A binder for this site on the TnsA endonuclease N-terminal domain-containing protein faced a problem of mixed chemistry. Aromatic and aliphatic side chains lay close to an acidic loop and to polar groups that would need new partners if stripped of water. The binder examined here was a nanobody, altered one replacement at a time, with each variant compared against the best design so far, called the parent. All structures and binding effects were predicted by computation, and none was measured.

Target sequence: MYIRNLRKPSPNKNIFKFSSLKNRDAVMCEGSLEKDCCYHFEYDPDVVRYESQPEGFYYDFNGKKRPYTPDFLVTYHDGTFEYVEVKPHTKTLSKTFKQEFSARKEAANRRGVSLVLVTDKQIRDGYFLKNTELVHRYSGCIAGDELAIKVYSYLIAQNTMKISDIADSIGESVGRVFASVLRLIAVGKAGVDLDIAQLSESTTVSVR

Starting nanobody: EVQLVESGGGLVQAGGSLRLSCVASGITLRFKFRAWYRQPPGNERDWVATIEPEVITLADSVKGRFTVSRDNAKNTLYLQMNSLEPEDTATYYCWDRSRGIWGQGTLVTVSS

Folding the sequences together gives this model.
Amino acid sequence: MYIRNLRKPSPNKNIFKFSSLKNRDAVMCEGSLEKDCCYHFEYDPDVVRYESQPEGFYYDFNGKKRPYTPDFLVTYHDGTFEYVEVKPHTKTLSKTFKQEFSARKEAANRRGVSLVLVTDKQIRDGYFLKNTELVHRYSGCIAGDELAIKVYSYLIAQNTMKISDIADSIGESVGRVFASVLRLIAVGKAGVDLDIAQLSESTTVSVR
Amino acid sequence: EVQLVESGGGLVQAGGSLRLSCVASGITLRFKFRAWYRQPPGNERDWVATIEPEVITLADSVKGRFTVSRDNAKNTLYLQMNSLEPEDTATYYCWDRSRGIWGQGTLVTVSS
Repeated sequence: MYIRNLRKPSPNKNIFKFSSLKNRDAVMCEGSLEKDCCYHFEYDPDVVRYESQPEGFYYDFNGKKRPYTPDFLVTYHDGTFEYVEVKPHTKTLSKTFKQEFSARKEAANRRGVSLVLVTDKQIRDGYFLKNTELVHRYSGCIAGDELAIKVYSYLIAQNTMKISDIADSIGESVGRVFASVLRLIAVGKAGVDLDIAQLSESTTVSVR
Repeated sequence: EVQLVESGGGLVQAGGSLRLSCVASGITLRFKFRAWYRQPPGNERDWVATIEPEVITLADSVKGRFTVSRDNAKNTLYLQMNSLEPEDTATYYCWDRSRGIWGQGTLVTVSS
């Protein structure tokens, strides 16, 4: 049995709040890198839910039994789940860290759950984080948004179209149409490739 | 549709090299746990390599001869096989943990 190491209020801690649609709740993160990691889980179609500070476990290291709480527990659609530890890459380089993390992985494996390490080298690489940050700003209801509804109706008829071409076709400013498309992506009514390029007016979107 | 497609297999003489590719569609490579396996003729699949976000681990039998790399922009995982031996003859598969799926495989034949 393991008792979760509860976080104490501290004036020196930066607590980051991530509003999650998948979890229908806020996720409380101790650092910006952990918050950035939430964007990856939130907009990963394979992830059903994720929780920060899950129930922890004990591991053996240097002859001592030590408690450990992973940063996340991630649940996938096939019902499997995985512990995730988030660290700046530079803090993962020492021999001591590597040995201790290996012991944590062994303890997780004995529980039937894998433990993986993720760093800023994956979290902040490429376009995915920037694109999902942008999309997430538009997460919310589109009811009463006449332009977003007009854009969606047009996209249904066309199936796939460049954002700028939608704007031209319906006679609206490209900036307003872009914002409407971001809302449609955020609510799951439009789809886009979040990895290949920064989202722009030249991005091609599809109805979902 | 989620798919993994392996390519780059073929016939090579012992001591030679091949580079295998696994292209993913419908899922992203960046955060995913993947693996390379191989199935020698008439045998079960054997583990070759595990690819985690920060860590790549190789089976002892291929350590020093095989390397793994990835190209996130192309959503492609690579297996570079050097100093090939006849015992490396197998159909090579990539596997994705998050979906529990396999590719169709690519055959590697190493002649003596």

Numbering ran sequentially along each chain rather than following an antibody scheme. On the target, C37, H40, F41, V118 and I123 formed a largely nonpolar patch, and the acidic loop carried D44 and D46. The nanobody met the site with its three binding loops, CDR1, CDR2 and CDR3.

## Round 1: G100Y

The replacement G100Y in CDR3 reduced predicted binding. Glycine had only grazed the target's D78, and the tyrosine variant could not be placed reliably on the target. The loop may have needed glycine's flexibility or lacked room for a ring, but so faint a contact could not settle the matter.

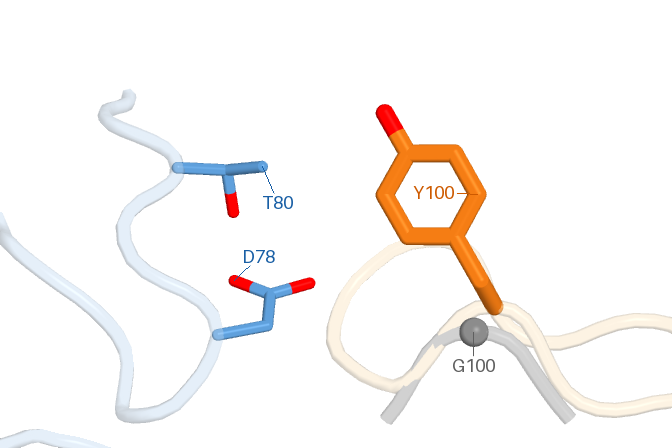
G100Y is shown with target residues D78 and T80, with the old side chain in gray, the new one in orange and the target's residues in blue. Only one of the repeated predictions is pictured each time, with dashes for its possible hydrogen bonds; the discussion ignores those that don't recur across predictions.

## Round 2: E54K

In CDR2, E54K had a negative predicted effect. The glutamate had formed hydrogen bonds with the target's H89, T119 and Q122 while resting against L117 and T119. Lysine gave no dependable binding geometry, plausibly because its longer, positive side chain cannot accept hydrogen bonds as a carboxylate does.

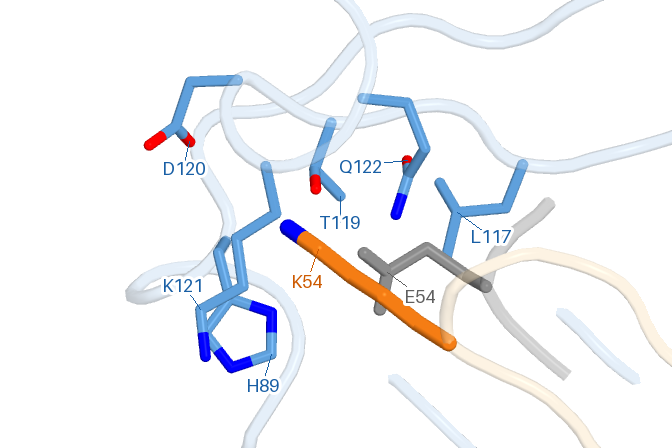
The E54K variant is laid onto the parent's pose beside target residues H89, L117, T119 and Q122.

## Round 3: F31G

Predicted binding was reduced by F31G in CDR1. The phenylalanine had lain across the target's C37, H40, F41, V118, Q122 and I123, and without it no convincing complex emerged. Removing the ring probably left this patch uncovered. The starting design remained the parent.

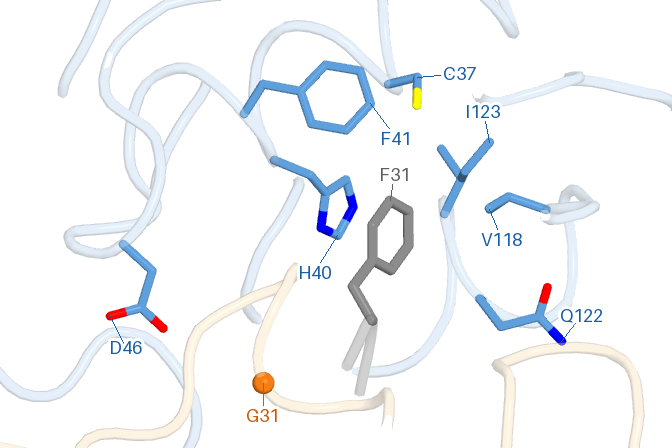
F31G is overlaid on the parent's pose among target residues C37, H40, F41, V118, Q122 and I123.

## Round 4: F33S

F33S in CDR1 greatly improved predicted binding, and the variant became the parent. Phenylalanine had merely brushed the target's E82, and serine did little more, brushing E82 and V116.

The larger changes lay elsewhere. Binder T28 engaged the acidic loop, hydrogen-bonding to D44, packing against P45 and making a backbone hydrogen bond to D46. Meanwhile binder R30 lost a salt bridge to D125, and R97 a hydrogen bond to S114. CDR1 may have settled differently, although the contacts at position 33 itself did not explain the gain.

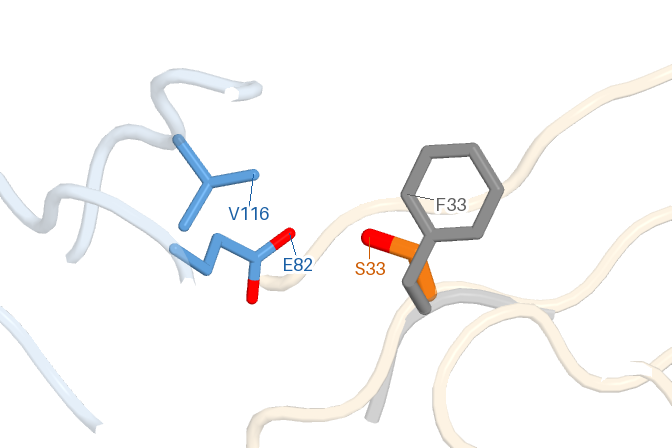
F33S appears with target residues E82 and V116.

## Round 5: F31K

The predicted effect of F31K in CDR1 was strongly negative. Where the ring had covered the target's nonpolar patch around F41 and V118, lysine yielded no trustworthy arrangement. Burying a charge without a partner is costly, and a flexible chain was probably a poor substitute for a flat aromatic face.

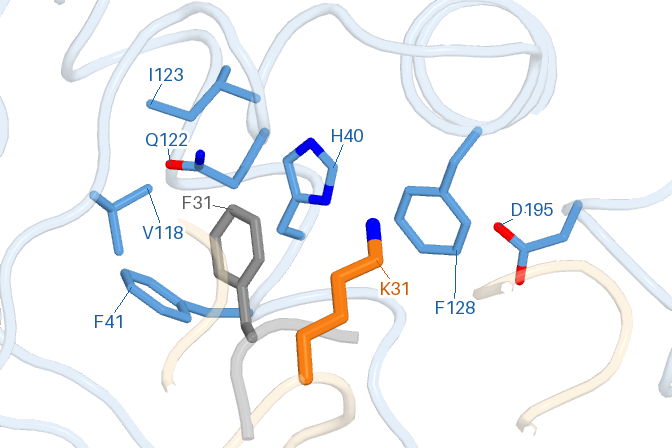
F31K is superimposed on the parent's pose near target residues H40, F41, V118 and I123.

## Round 6: E52Y

With E52Y in CDR2, predicted binding was sharply reduced. The glutamate had formed a salt bridge with the target's K105 and leaned on V116, whereas the variant had no well-defined position on the target. Loss of the charge pair, crowding by the ring, or both could have been responsible.

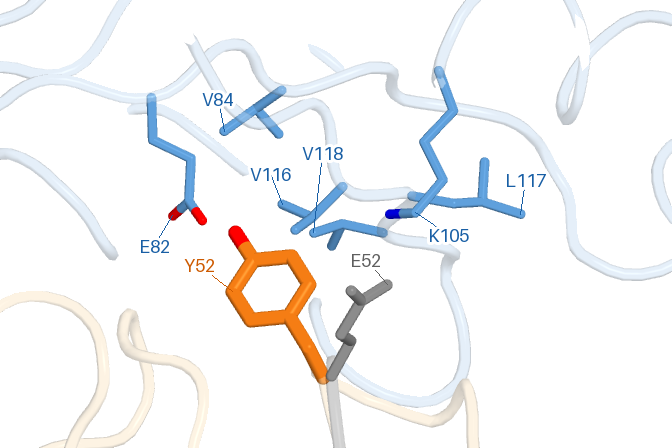
E52Y is laid onto the parent's pose with target residues E82, K105 and V116.

## Round 7: K32A

K32A in CDR1 reduced predicted binding. Lysine had formed salt bridges with the target's D44 and D46 and packed against D46 and Y76, while alanine kept no lasting contact. Binder S98 gained a hydrogen bond to the target's E82, but this apparently did not make up for the positive charge removed from beside the acidic loop.

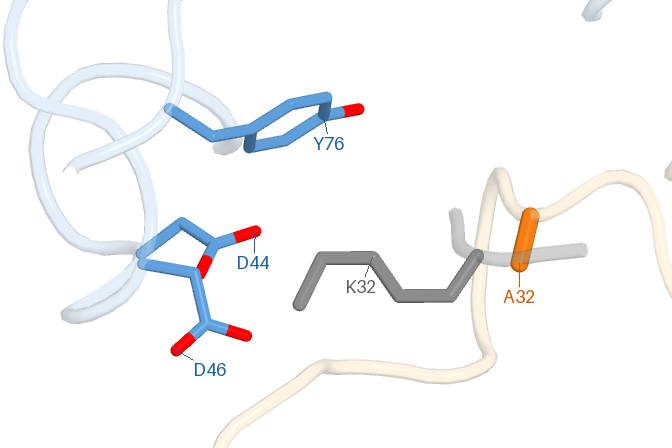
K32A is shown with target residues D44, D46 and Y76.

## Round 8: T28I

Predicted binding was essentially unchanged by T28I in CDR1, and the parent was kept. Threonine's hydrogen bonds and packing along the acidic loop gave way to isoleucine resting on the target's D195. Binder R30 regained its salt bridge to D125, and R97 its hydrogen bond to S114. One set of contacts seemed to have been traded for another of similar worth, which suggested that T28's bonds were not the whole explanation for round 4.

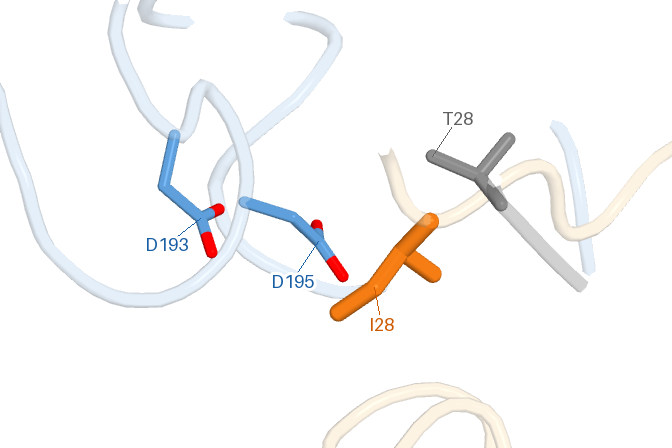
T28I is shown near target residues D193 and D195, with the parent laid onto the new pose.

## Round 9: F31N

F31N in CDR1 had a large negative predicted effect. The ring's packing against the target's C37, H40, F41 and their neighbors was replaced by no reliable binding mode. Since asparagine is neutral, an unwanted charge could not be the only difficulty at this position, and lost nonpolar surface was the likelier common cause.

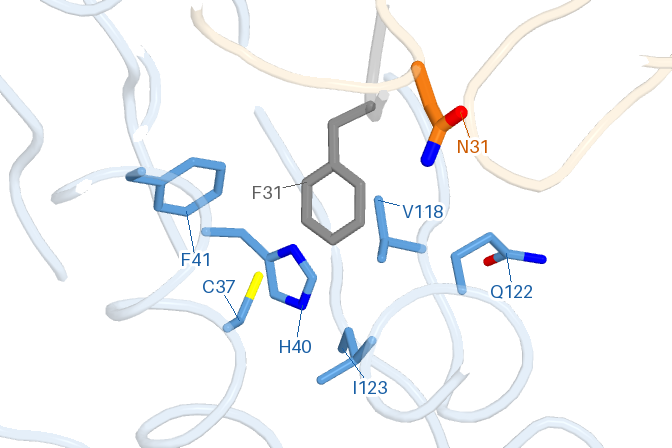
F31N is overlaid on the parent's pose among target residues C37, H40, F41 and V118.

## Round 10: K32Y

The CDR1 replacement K32Y greatly reduced predicted binding. Tyrosine still reached the target, hydrogen-bonding to D44 and packing against D44 and Y76, but lysine's salt bridges to D44 and D46 were gone. Binder T28 also lost its hold on the acidic loop. A neutral hydroxyl seemed a weak stand-in for the charge, and the ring may have disturbed nearby CDR1 residues.

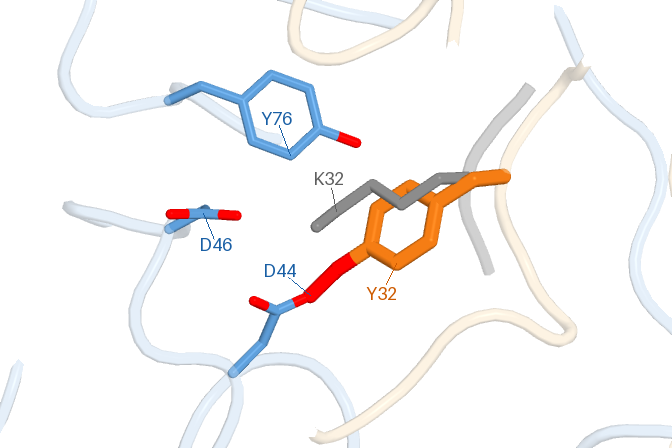
K32Y appears beside target residues D44, D46 and Y76.

## Round 11: G26K

For G26K in CDR1, the predicted effect was negative. Glycine had lightly touched the target's D46, and lysine only skimmed P45 and D46 without forming a salt bridge. Binder T28 lost contacts with P45 and D46, and binder P53 with V118, although CDR3 gained hydrogen bonds to the target's N109 and E82. A positive charge merely near the acidic loop was apparently not enough.

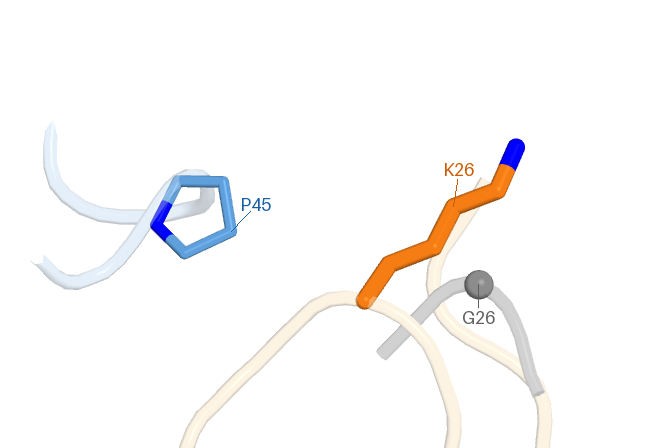
G26K is shown with target residue P45.

## Round 12: K32I

Predicted binding was much reduced by K32I in CDR1. Isoleucine made no persistent contact in place of lysine's pairing with the target's D44 and D46, and binder T28 lost contacts with P45 and D46. Alanine, tyrosine and isoleucine all removed the charge. The heavier penalty for the latter two suggested an added cost for ring-shaped or branched bulk.

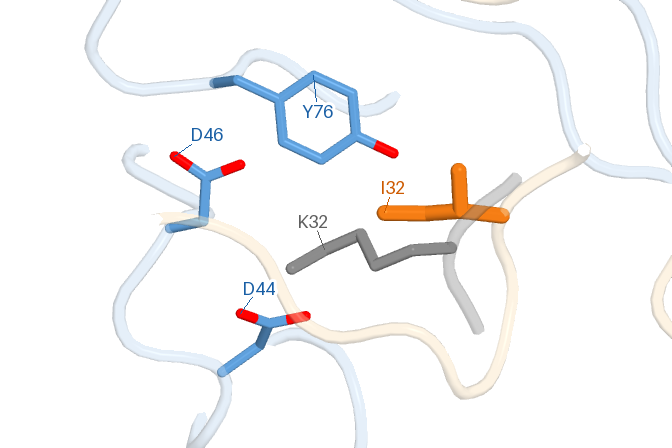
K32I is drawn with target residues D44, D46 and Y76.

## Round 13: L29R

L29R in CDR1 improved predicted binding and was carried forward with F33S in the new parent. Leucine had made no stable contact, whereas arginine formed a salt bridge with the target's D46 and lay against Y76. Binder R30 gained a hydrogen bond to H40 and a backbone hydrogen bond to D44, while T28 gave up its hydrogen bonds to the acidic loop. Arginine probably suited the spot because its long, flat-tipped side chain could serve a carboxylate and an aromatic ring at once.

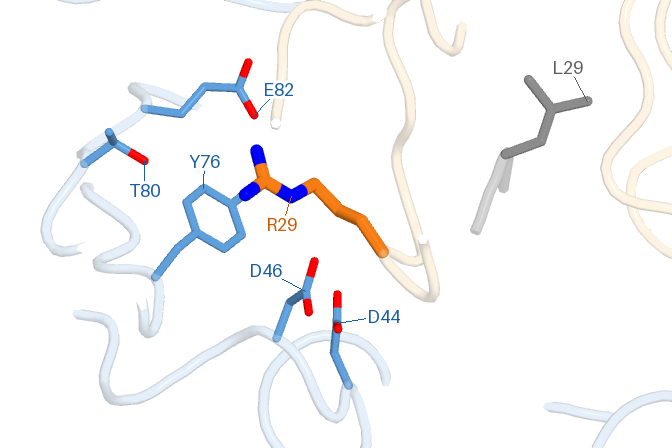
L29R is shown with target residues D44, D46 and Y76, with the previous parent laid onto the new pose.

## Round 14: F31D

F31D in CDR1 severely reduced predicted binding. In the parent, phenylalanine still covered the target's C37, H40, F41, V118 and Q122, but the aspartate variant found no credible placement. A short, strongly hydrated carboxylate was presumably ill suited to a nonpolar patch bordered by acidic residues.

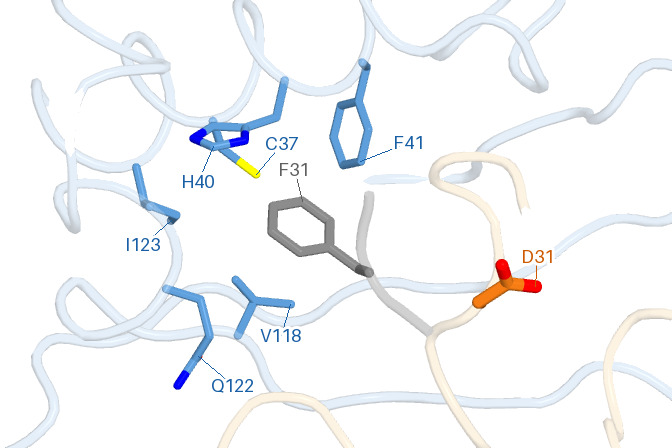
F31D is superimposed on the parent's pose with target residues C37, H40, F41, V118 and Q122.

## Round 15: R30Y

A strongly negative predicted effect followed R30Y in CDR1. Arginine had formed a salt bridge with the target's D195, hydrogen-bonded to H40 and packed against H40, D44 and F128. Tyrosine rested only on Q122, and the nanobody shifted. Binder R29 left D46 and Y76 to take over F128 and D195, which suggested that this part of the target favored an arginine.

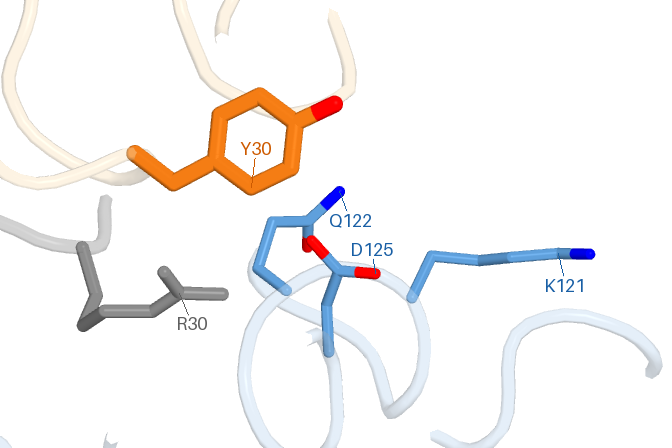
R30Y appears with target residues K121, Q122 and D125, with the parent laid onto the new pose.

## Round 16: F31W

With F31W in CDR1, predicted binding was reduced. Tryptophan retained the target's H40, V118 and Q122 but lost C37 and F41. The nanobody moved, and its R29 exchanged D46 and Y76 for H40, D44 and F128. The larger ring seemed to preserve part of the packing without fitting as phenylalanine had.

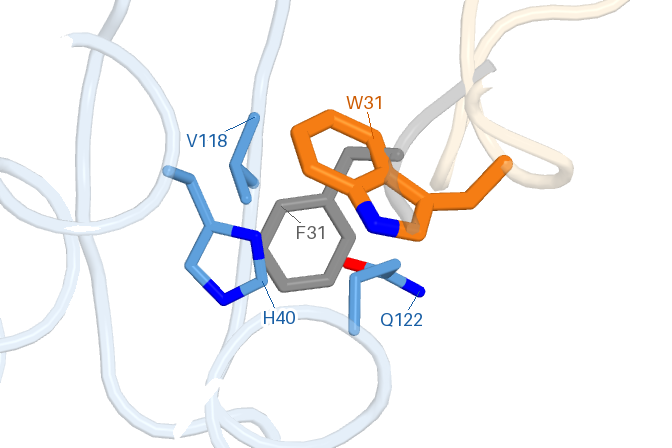
F31W is shown against target residues H40, V118 and Q122, with the parent overlaid on the new pose.

## Round 17: S33Y

S33Y in CDR1 left predicted binding about the same, so serine was retained. Serine had grazed the target's V116, and tyrosine held no steady contact. Because this parent tolerated a large ring, the earlier gain from F33S was hard to attribute to size alone. The hydroxyl shared by serine and tyrosine may have mattered, but the contacts did not show how.

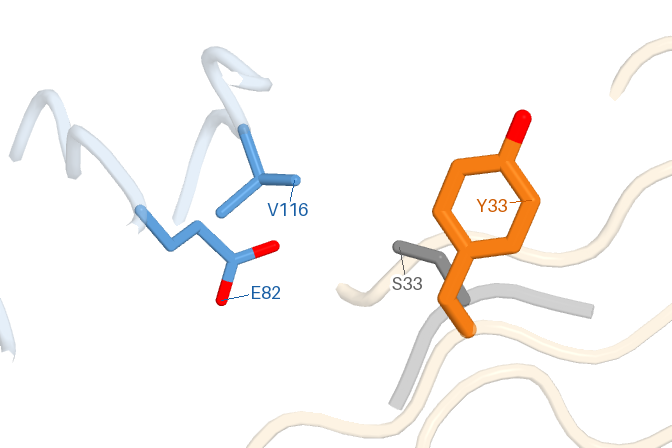
S33Y is drawn with target residues E82 and V116.

## Round 18: F31L

F31L in CDR1 greatly reduced predicted binding. Leucine kept the target's H40 and V118 but no longer packed against C37, F41 or Q122. The pose changed, costing binder R29 its salt bridge to D46 and R30 its hydrogen bond to H40. Nonpolar character alone appeared insufficient without the breadth and flatness of the phenyl ring.

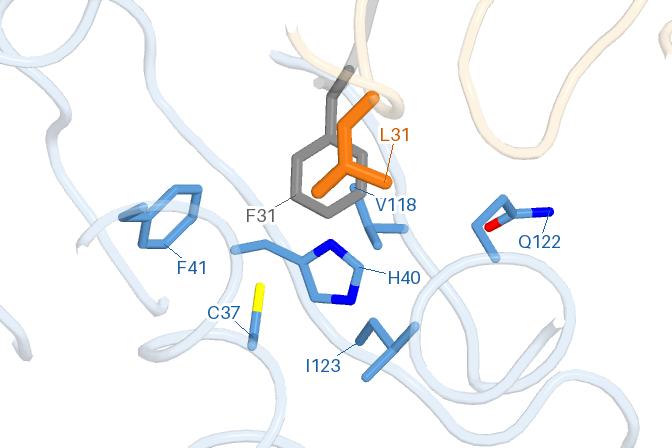
F31L appears among target residues C37, H40, F41, V118, Q122 and I123.

## The resulting design

The best design was the parent established in round 13, which carried L29R and F33S. Its predicted binding was greatly improved over the start, although its interface was modelled with only moderate confidence.

Final nanobody: EVQLVESGGGLVQAGGSLRLSCVASGITRRFKSRAWYRQPPGNERDWVATIEPEVITLADSVKGRFTVSRDNAKNTLYLQMNSLEPEDTATYYCWDRSRGIWGQGTLVTVSS

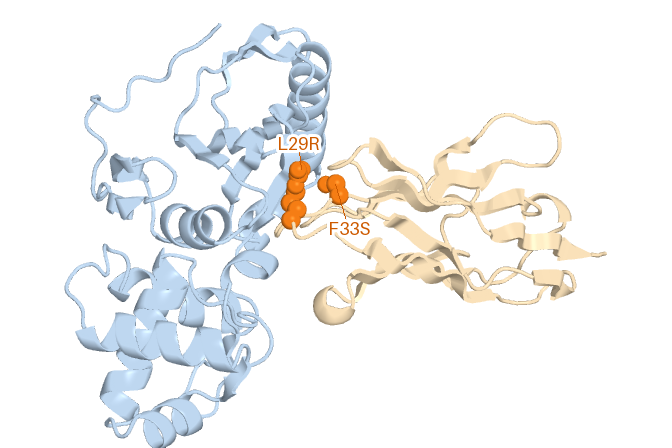
The whole final complex is shown with the target in pale blue, the binder in pale orange and the side chains changed by L29R and F33S as orange spheres.

## What the site favored

The predictions favored phenylalanine at binder position 31, seated on the target's C37, H40, F41, V118 and Q122, with positive side chains around it. Arginine at 29 paired with D46, and arginine at 30 with D195. Lysine at 32 outranked every replacement tried, although its salt bridges to the acidic loop were not among the final design's contacts. In CDR2, glutamate was preferred at 52, opposite the target's K105, and at 54, among H89, T119 and Q122. The proline between them packed against V116, V118 and Q122 but was never varied.

There was more latitude at position 28, where isoleucine matched threonine, and at 33, where serine surpassed phenylalanine and tyrosine matched serine. The predictions argued against altering the size or polarity of F31, exchanging the charged residues at 30, 32 or 52 for the neutral ones tried, reversing the charge at 54, and placing large side chains on the peripheral glycines at 26 and 100.